Side-chain chemistry of a minibinder for a DUF1840 protein

The binding site on the DUF1840 domain-containing protein from Orrella poses a problem of mixed chemistry. A methionine-rich strand lies beside helices bearing both charged and nonpolar groups, so a binder must cover greasy surface while leaving polar atoms with a partner or access to water.

The target sequence is: MLVTFSSKADMDVMMMEKDARQVLTAAGKITGPEIPERGVFTVEQIDEALHSLQLAIGQESASMDRHPDDQDEDEDDRKPKTKEVVLLAQRASPLMQMMRKSKQANAPVMWETGSGW

The starting design, an 87-residue minibinder, is: GIYIVVYPFKVNGKPVFLIAEVDDDKPESVKVELLNKKGEKVDIDILSQTVNPVKDPKEVVLVIFVEIEDKNGKKYKIILVETFPLN

A model of the two together, with the target as the first chain:
């Protein structure tokens, strides 16, 4: 089952449903196994979606999100990223680029599944 | 060994089959073809292909990025993910 992401600001991005489910879940757009046949990240939603994806791939954890009291707790911040996080970052990269371009162009990001059921 | 994986997808509403040939001895060296339902070449150019292996002691996962251009000049990015065990 194919999922196609589109925006006026970038070329279409296509991936299989299993991969799109991981990306859309990490973006905060779905919570269950089903992907809506059609969907949208409105221009107002793009920053939130990018933030959620960045958190899921570990890029936001490198910022000063911790309180000073927490610094002694996690001296193991050198922990390697899991395989799942690395793979998510790679799968999400084309969509994240589409989102950045779409925000700059004030355009939404849309998706549609290939089956139409 | 040589593995062949087939991915059904659509270009301009028409079914197109992406055939990926993977050699598990050289997983970074993936061959990609695009065929119609009859197994004939389609009028779609492959502009680029990037293969990113992600390994751990038990398996390798290939993340394959393919950029294509149809006869009308429309471009698409395709993301494929395949997993192969390591001995």
């Amino acid at each position: 089952m194919l999922v196609t992401f589109s925006s006026k600001a970038d070329m279409d991005v296509m991936m299989m449903e299993k991969d799109a489910r991981q990306v859309l879940t990490a973006a905060g757009k779905i919570t269950g196994p089903e992907i809506p046949e059609r969907g949208v990240f409105t221009v107002e939603q793009i920053d939130e979606a990018l933030h959620s994806l960045q958190l899921a791939i570990g890029q936001e954890s490198a910022s000063m999100d911790r309180h000073p009291d927490d610094q002694d707790e996690d001296e193991d911040d050198r922990k390697p990223k899991t395989k799942e996080v690395v793979l998510l970052a790679q799968r999400a990269s084309p969509l994240m680029q589409m989102m950045r371009k779409s925000k700059q162009a004030n355009a939404p990001v849309m998706w549609e599944t290939g089956s139409g059921w | 060994g040589i593995y062949i994986v087939v991915y059904p997808f659509k270009v301009n509403g028409k079914p197109v089959f992406l055939i990926a040939e993977v050699d598990d001895d050289k997983p970074e060296s993936v061959k990609v073809e695009l065929l119609n339902k009859k197994g004939e070449k389609v009028d779609i150019d492959i502009l680029s292909q990037t293969v990113n292996p992600v390994k751990d002691p038990k398996e390798v996962v290939l993340v394959i990025f393919v950029e294509i251009e149809d006869k009308n000049g429309k471009k698409y990015k395709i993301i494929l993910v395949e997993t192969f065990p390591l001995n």

All structures and binding outcomes here come from computation, not measurement.

Initially, the binder's sixth strand pairs with the target backbone at Asp12 and Met14. Its fourth and fifth strands cover the target helix from Lys83 to Pro94, and its first meets target Leu2, Met14 and Met16. Each trial edits the baseline, the best binder so far, and is compared with it.

1. Y7F ranks better. Binder Tyr7 rests against target Met16, whereas Phe7 also reaches target Leu2, suggesting that this nonpolar patch prefers a ring without a hydroxyl. Elsewhere, binder Phe9 loses target Leu2 and binder Asn52 gains a hydrogen bond to target Gln90. The edit is carried forward.

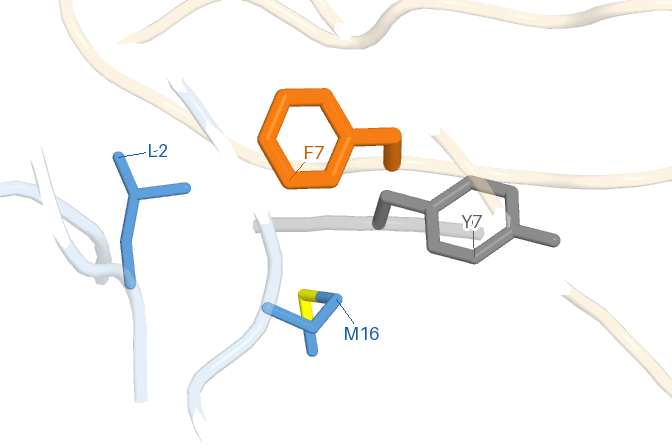
Y7F beside target Leu2 and Met16, with the old side chain in gray, the new one in orange and target residues in blue. In every panel, a dashed line is a polar contact in that particular model; the discussion ignores those that don't recur across predictions.

2. E21I, V61S, I79V and V81L together are predicted to boost binding. Binder Ser61 keeps the valine's contact with target Leu87 and adds a hydrogen bond to target Lys83. Binder Val79 trades target Met15 for Arg91, and binder Leu81 trades target Asp19 for Leu87, a more natural partner for a hydrocarbon; both keep their backbone hydrogen bonds. Binder position 21 has no lasting contact before or after, while binder Lys10 gains a backbone bond to target Ser115. No single edit can be credited, and all four enter the baseline.

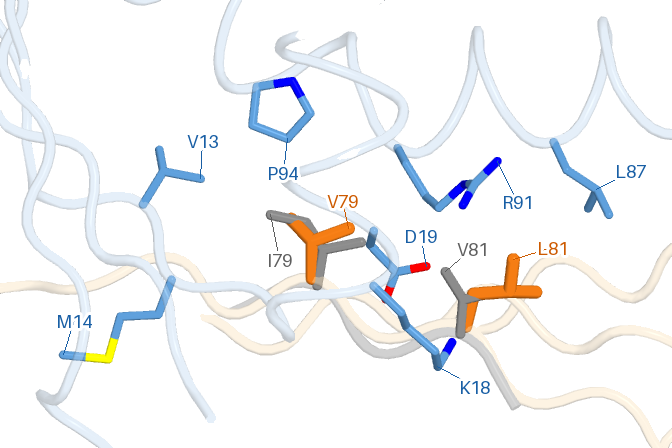
I79V and V81L among target Met14, Lys18, Asp19, Leu87, Arg91 and Pro94.

3. With Y76R, the design is far less likely to bind, by the model. Binder Tyr76 lies against target Asp12 and Met14, but the arginine variant cannot be placed reliably, so its contacts are unknown. The ring may supply packing that a flexible cation cannot, even near an aspartate. Tyrosine stays.

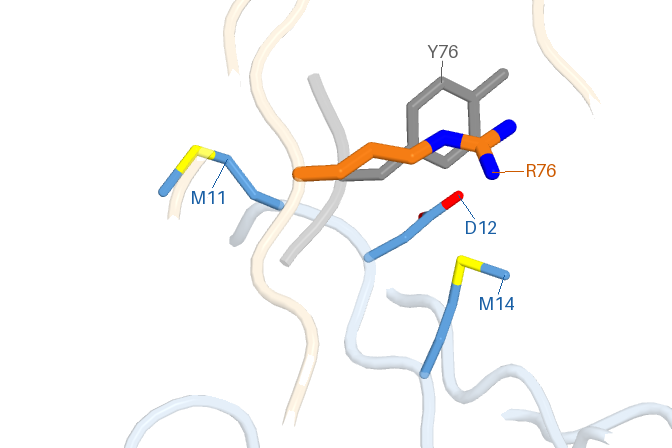
Y76R with target Met11, Asp12 and Met14.

4. The combination F7M, F9H, P15W and E82N ranks far worse and is dropped. Binder Met7 retains target Leu2 and Met16, but binder His9 keeps only Leu2, losing target Met14 and a backbone hydrogen bond to target Trp117. Binder Trp15 lacks the proline's contact with Trp117, and binder Asn82 loses a marginal one with Met16. The smaller, more polar ring at position 9 is a plausible cause, though it is not isolated.

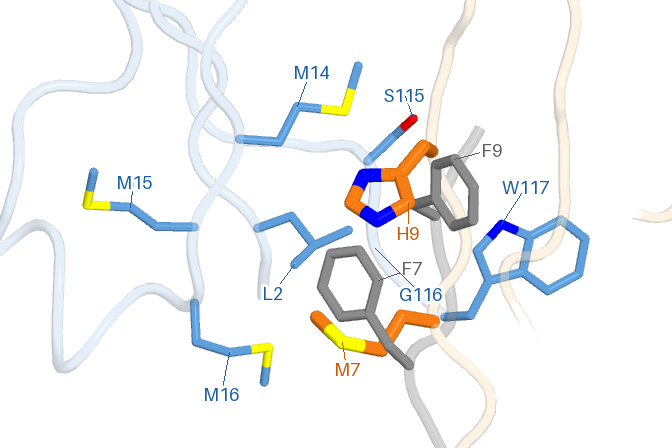
F9H and F7M near target Leu2, Met14, Met16 and Trp117.

5. K37Y, E59L, V63A and L81I are predicted to diminish binding greatly. Binder Tyr37 loses target Trp117, binder Leu59 cannot form the salt bridge to target Lys83, and binder Ala63 only grazes target Gln90, which valine covers. Binder Ile81 exchanges target Leu87 for Asp19 and Val86. Lost charge pairing and thinner packing may both contribute, and the baseline stands.

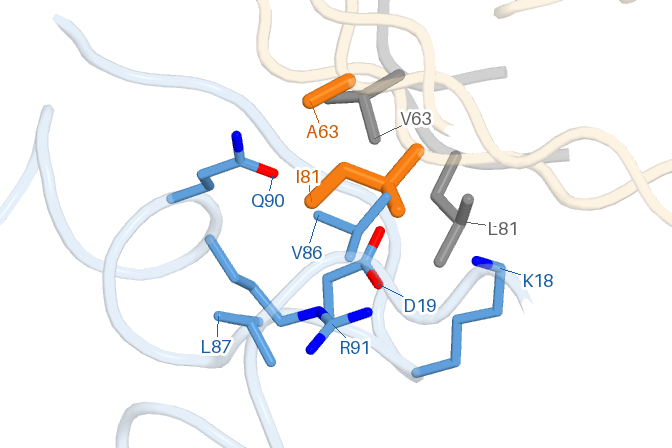
L81I and V63A facing target Asp19, Val86, Leu87, Gln90 and Arg91.

6. K10Q, V54M, K74Y and K77I leave the design less likely to bind, by the model. Binder Met54 adds target Val86 and binder Ile77 adds target Pro94, but the replaced lysines take polar links with them: the backbone bond to target Ser115, the salt bridge to target Asp12 and the hydrogen bond to target Gln97. Binder Val79 also loses Pro94. The added nonpolar contact apparently fails to compensate, and none of the edits is kept.

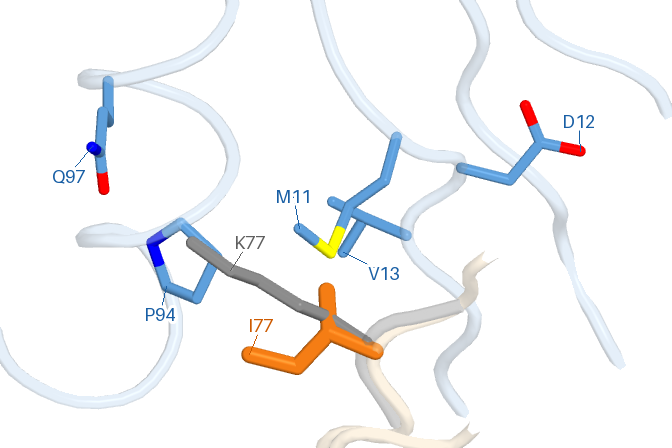
K77I amid target Met11, Asp12, Val13, Pro94 and Gln97.

7. D24E ranks worse and is set aside. Neither acid in this binder loop makes lasting contact with the target. Backbone bonds from binder Phe9 and Lys10 to target Trp117 and Ser115 disappear, but the contacts do not explain how a remote extra methylene has this effect.

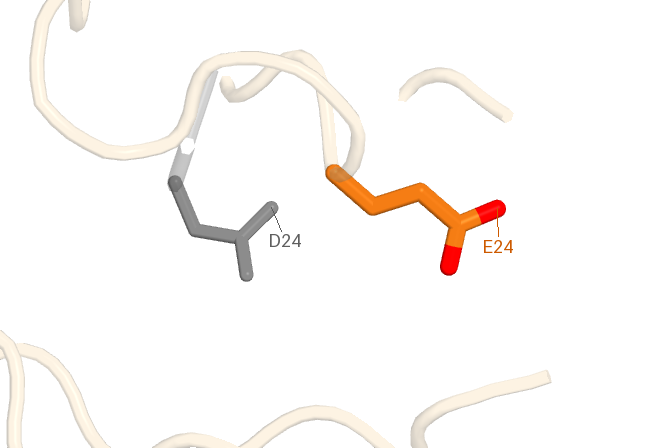
D24E, with the old binder laid onto the new pose and no target residue close enough to draw.

8. L80D leaves predicted binding about the same. Binder Leu80 only brushes target Met16, so there is probably little packing to lose. Binder Asp80 sits near the like charge of target Asp19, a cost perhaps offset by new contacts from binder Phe7 and Pro8 to the target's methionines. The baseline keeps leucine.

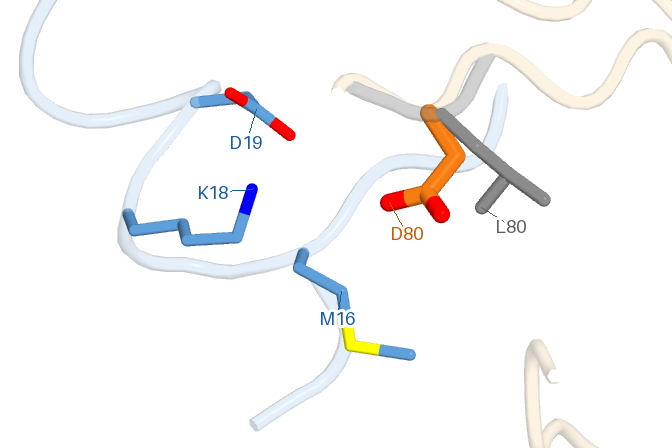
L80D near target Met16, Lys18 and Asp19.

9. F9Y makes the design far less likely to bind, by the model. Binder Tyr9 still meets target Leu2 and Met14 but loses the backbone bond to target Trp117. Binder Phe7, Lys10 and Lys37 also lose links to target Leu2, Ser115 and Trp117, respectively. Accommodating the hydroxyl seems to unsettle the nonpolar patch and the target's tail, and phenylalanine is retained.

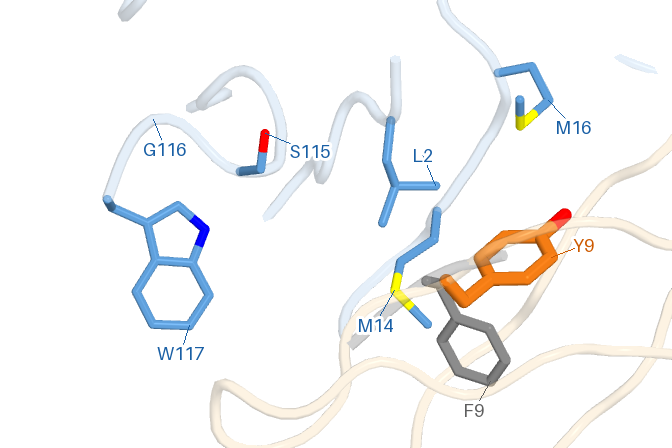
F9Y with target Leu2, Met14, Ser115 and Trp117.

10. F65R is predicted to diminish binding. Binder Phe65 lies across target Gln90 and Pro94, whereas arginine gives up that packing and hydrogen bonds to the Gln90 backbone. The polar bond appears to be a poor substitute for a flat ring against proline. The edit is not kept.

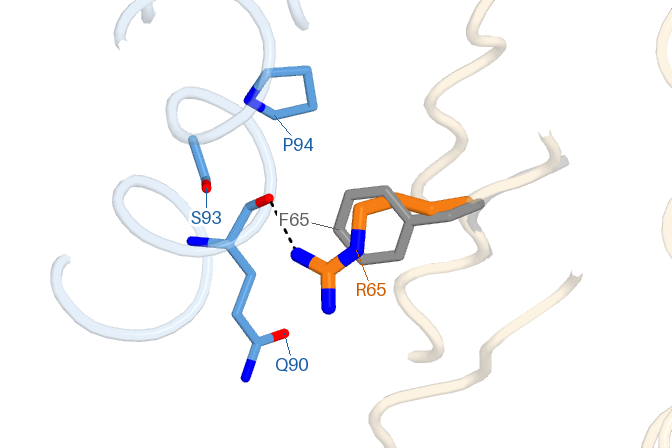
F65R beside target Gln90, Ser93 and Pro94.

11. P15A ranks about level with the baseline. Alanine, like proline, touches target Trp117 from the binder's second strand, so a small nonpolar group may suffice. The backbone bond between binder Lys10 and target Ser115 vanishes without evident cost. Proline remains.

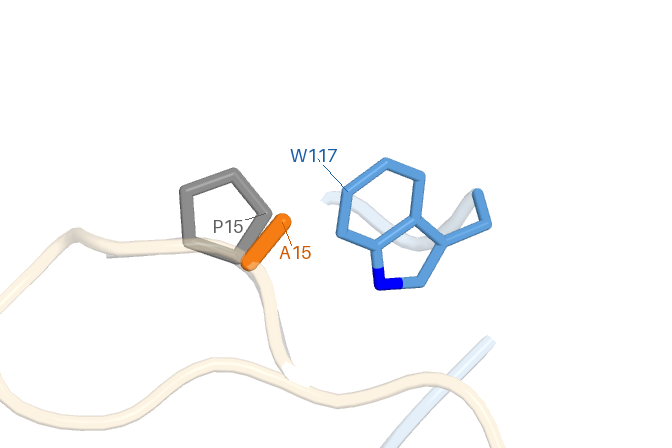
P15A next to target Trp117.

12. After F7L, the design is about as likely to bind, by the model. Binder Leu7 reaches target Leu2 and Met16 just as phenylalanine does, which suggests that hydrocarbon bulk matters here more than aromaticity. The baseline retains Phe7.

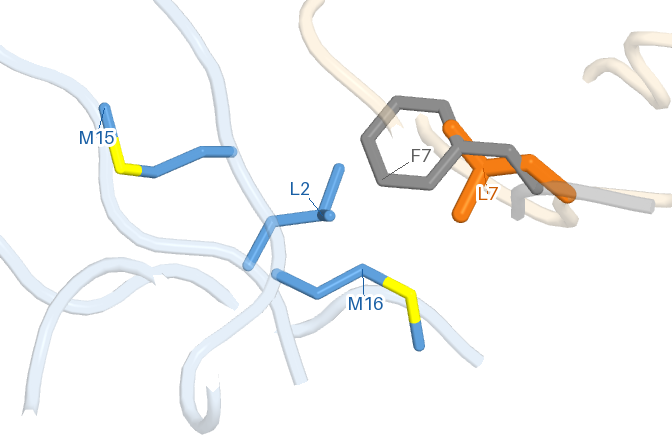
F7L with target Leu2, Met15 and Met16.

13. K74T has little effect on the ranking and is not adopted. Binder Lys74 forms a salt bridge with target Asp12, while threonine makes no persistent contact. The ion pair appears dispensable, perhaps because water competes well for both charges.

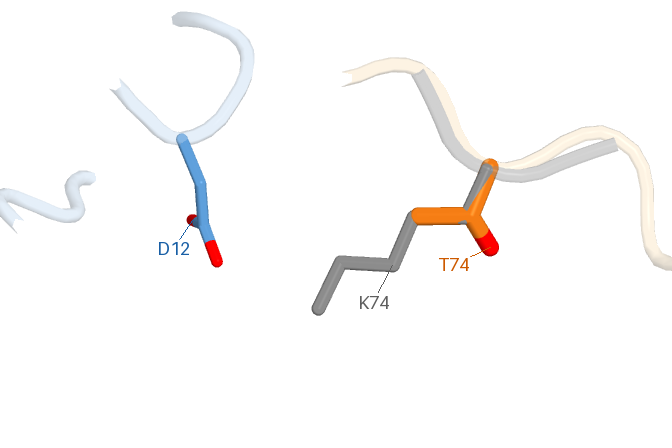
K74T near target Asp12.

14. K10Q alone is predicted neither to boost nor to diminish binding appreciably. Binder Gln10 loses the backbone bond to target Ser115 and merely skims target Met14, Ser115 and Gly116. With trial 13, this hints that the setback in trial 6 arises from V54M, K77I, tyrosine specifically at 74, or the combination. The binder keeps Lys10.

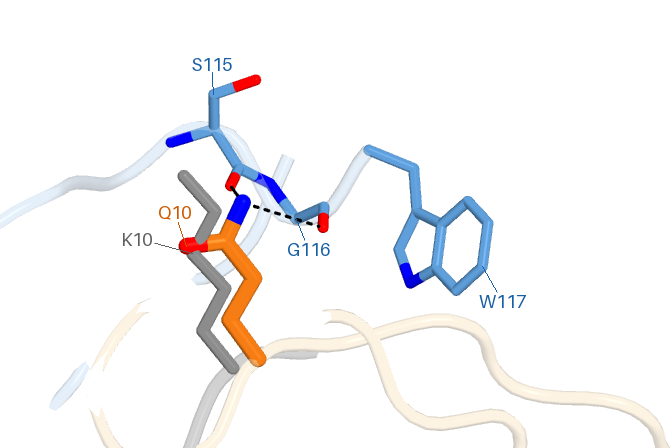
K10Q alongside target Ser115, Gly116 and Trp117.

15. Together, F9R, F65L, Y76L and L81F rank far worse. Binder Arg9 loses target Met14, and binder Leu65 loses target Gln90. Binder Leu76 and Phe81 keep their predecessors' partners, adding target Trp117 and Asp19, respectively. Further new contacts with Trp117 do not rescue the design. A charge in the nonpolar patch at position 9 is a reasonable suspect, but any of the edits may share the blame, and all are discarded.

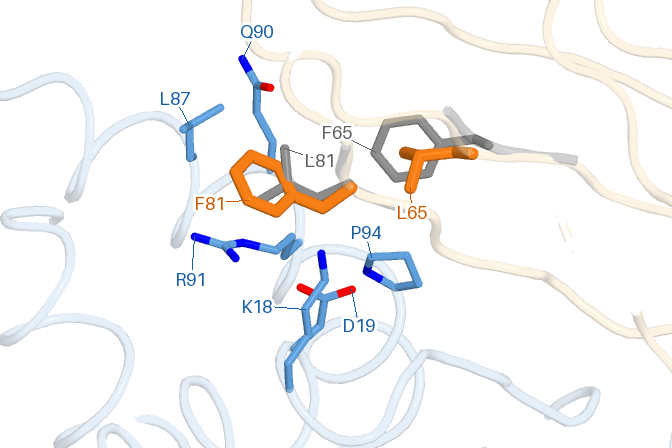
L81F and F65L against target Asp19, Leu87, Gln90, Arg91 and Pro94.

16. F7Y, D56W, E59N and K75L yield a design that is less likely to bind, by the model. Binder Trp56 leans on target Lys83 and binder Asn59 has no lasting contact, so the salt bridges to that lysine are gone. Binder Tyr7 loses target Leu2, reversing trial 1, while binder Leu75 preserves contact with target Met11. The restored hydroxyl and the missing acids could each matter. The baseline is unchanged.

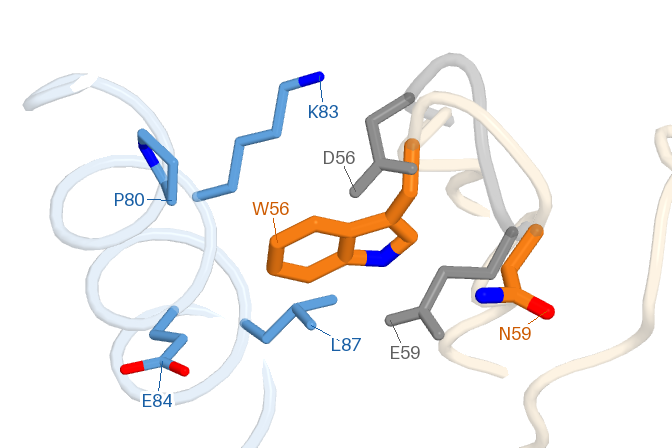
D56W and E59N around target Pro80, Lys83, Glu84 and Leu87.

17. N52Y, V54I, K75R and L81G are predicted to diminish binding sharply. The first three preserve their contacts, and binder Ile54 adds target Val86. Binder Gly81 bonds through its backbone to target Lys18 and Asp19 but has no side chain to cover target Leu87 and Arg91. That gap, along with glycine's flexibility in a strand, is the likeliest explanation, although untested alone. The set is rejected.

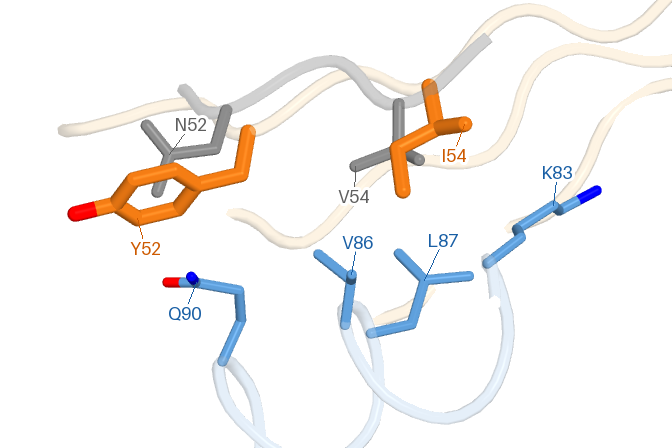
V54I and N52Y by target Lys83, Val86, Leu87 and Gln90.

18. With F7L, K74L, K75L and L81E, the design ranks far worse. Binder Glu81 forms a salt bridge with target Arg91, but approaches the like charge of target Asp19 and loses the backbone bond to target Lys18. Binder Leu7 and Leu74 lose target Leu2 and Asp12, respectively, while binder Leu75 keeps target Met11. The salt bridge from binder Asp56 to target Lys83 also breaks. Because F7L and removal of Lys74 are each tolerated alone, suspicion falls on the glutamate, without proof. These edits are not carried forward.

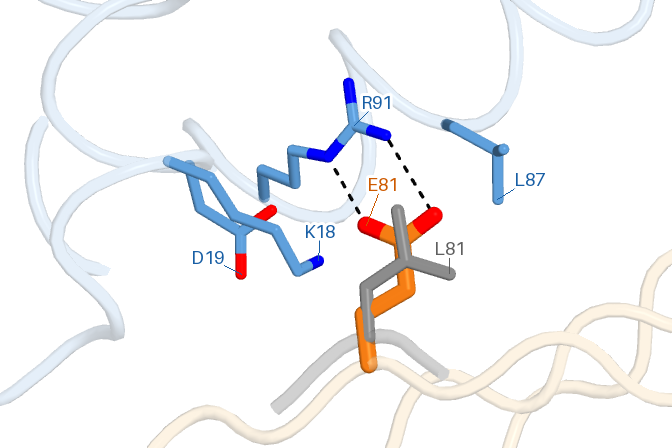
L81E among target Lys18, Asp19, Leu87 and Arg91.

The best design overall comes from trial 2. It carries Y7F, E21I, V61S, I79V and V81L, ranks far better than the start, and has a confidently predicted interface.

Its sequence is: GIYIVVFPFKVNGKPVFLIAIVDDDKPESVKVELLNKKGEKVDIDILSQTVNPVKDPKEVSLVIFVEIEDKNGKKYKIVLLETFPLN

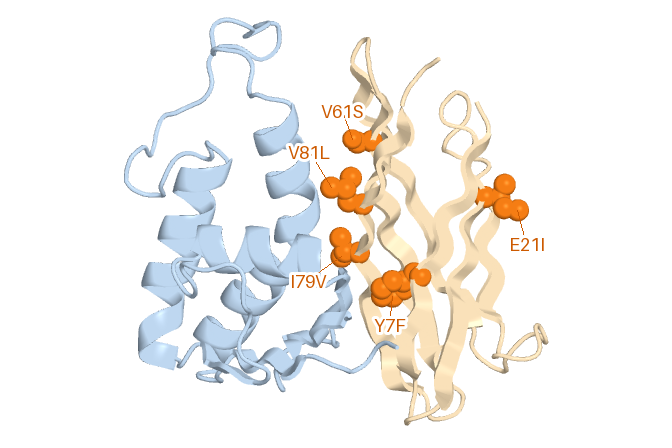
The whole final complex, with the target in pale blue, the binder in pale orange and side chains that differ from the start as orange spheres.

The predictions favor a binder whose sixth strand hydrogen bonds through the backbone at positions 77, 79 and 81 to target Asp12, Met14 and Lys18, with nonpolar packing on either side. Single edits give the firmest support to three binder rings: Phe9 against target Leu2 and Met14, Tyr76 against target Asp12 and Met14, and Phe65 against target Gln90 and Pro94. Binder position 7 suits phenylalanine or leucine. Evidence from combined edits, which is less certain, favors leucine at 81 over target Leu87 and Arg91, and acids at 56 and 59 with serine at 61 around target Lys83.

The predictions disfavor tyrosine at binder positions 7 and 9, arginine at 65 and 76, glutamate at 24 for unclear reasons, and probably glycine or an acid at 81. Binder positions 10, 15, 74 and 80 tolerate the single edits tried. At this site, a new hydrogen bond or salt bridge is not expected to repay the loss of a well-fitted nonpolar side chain.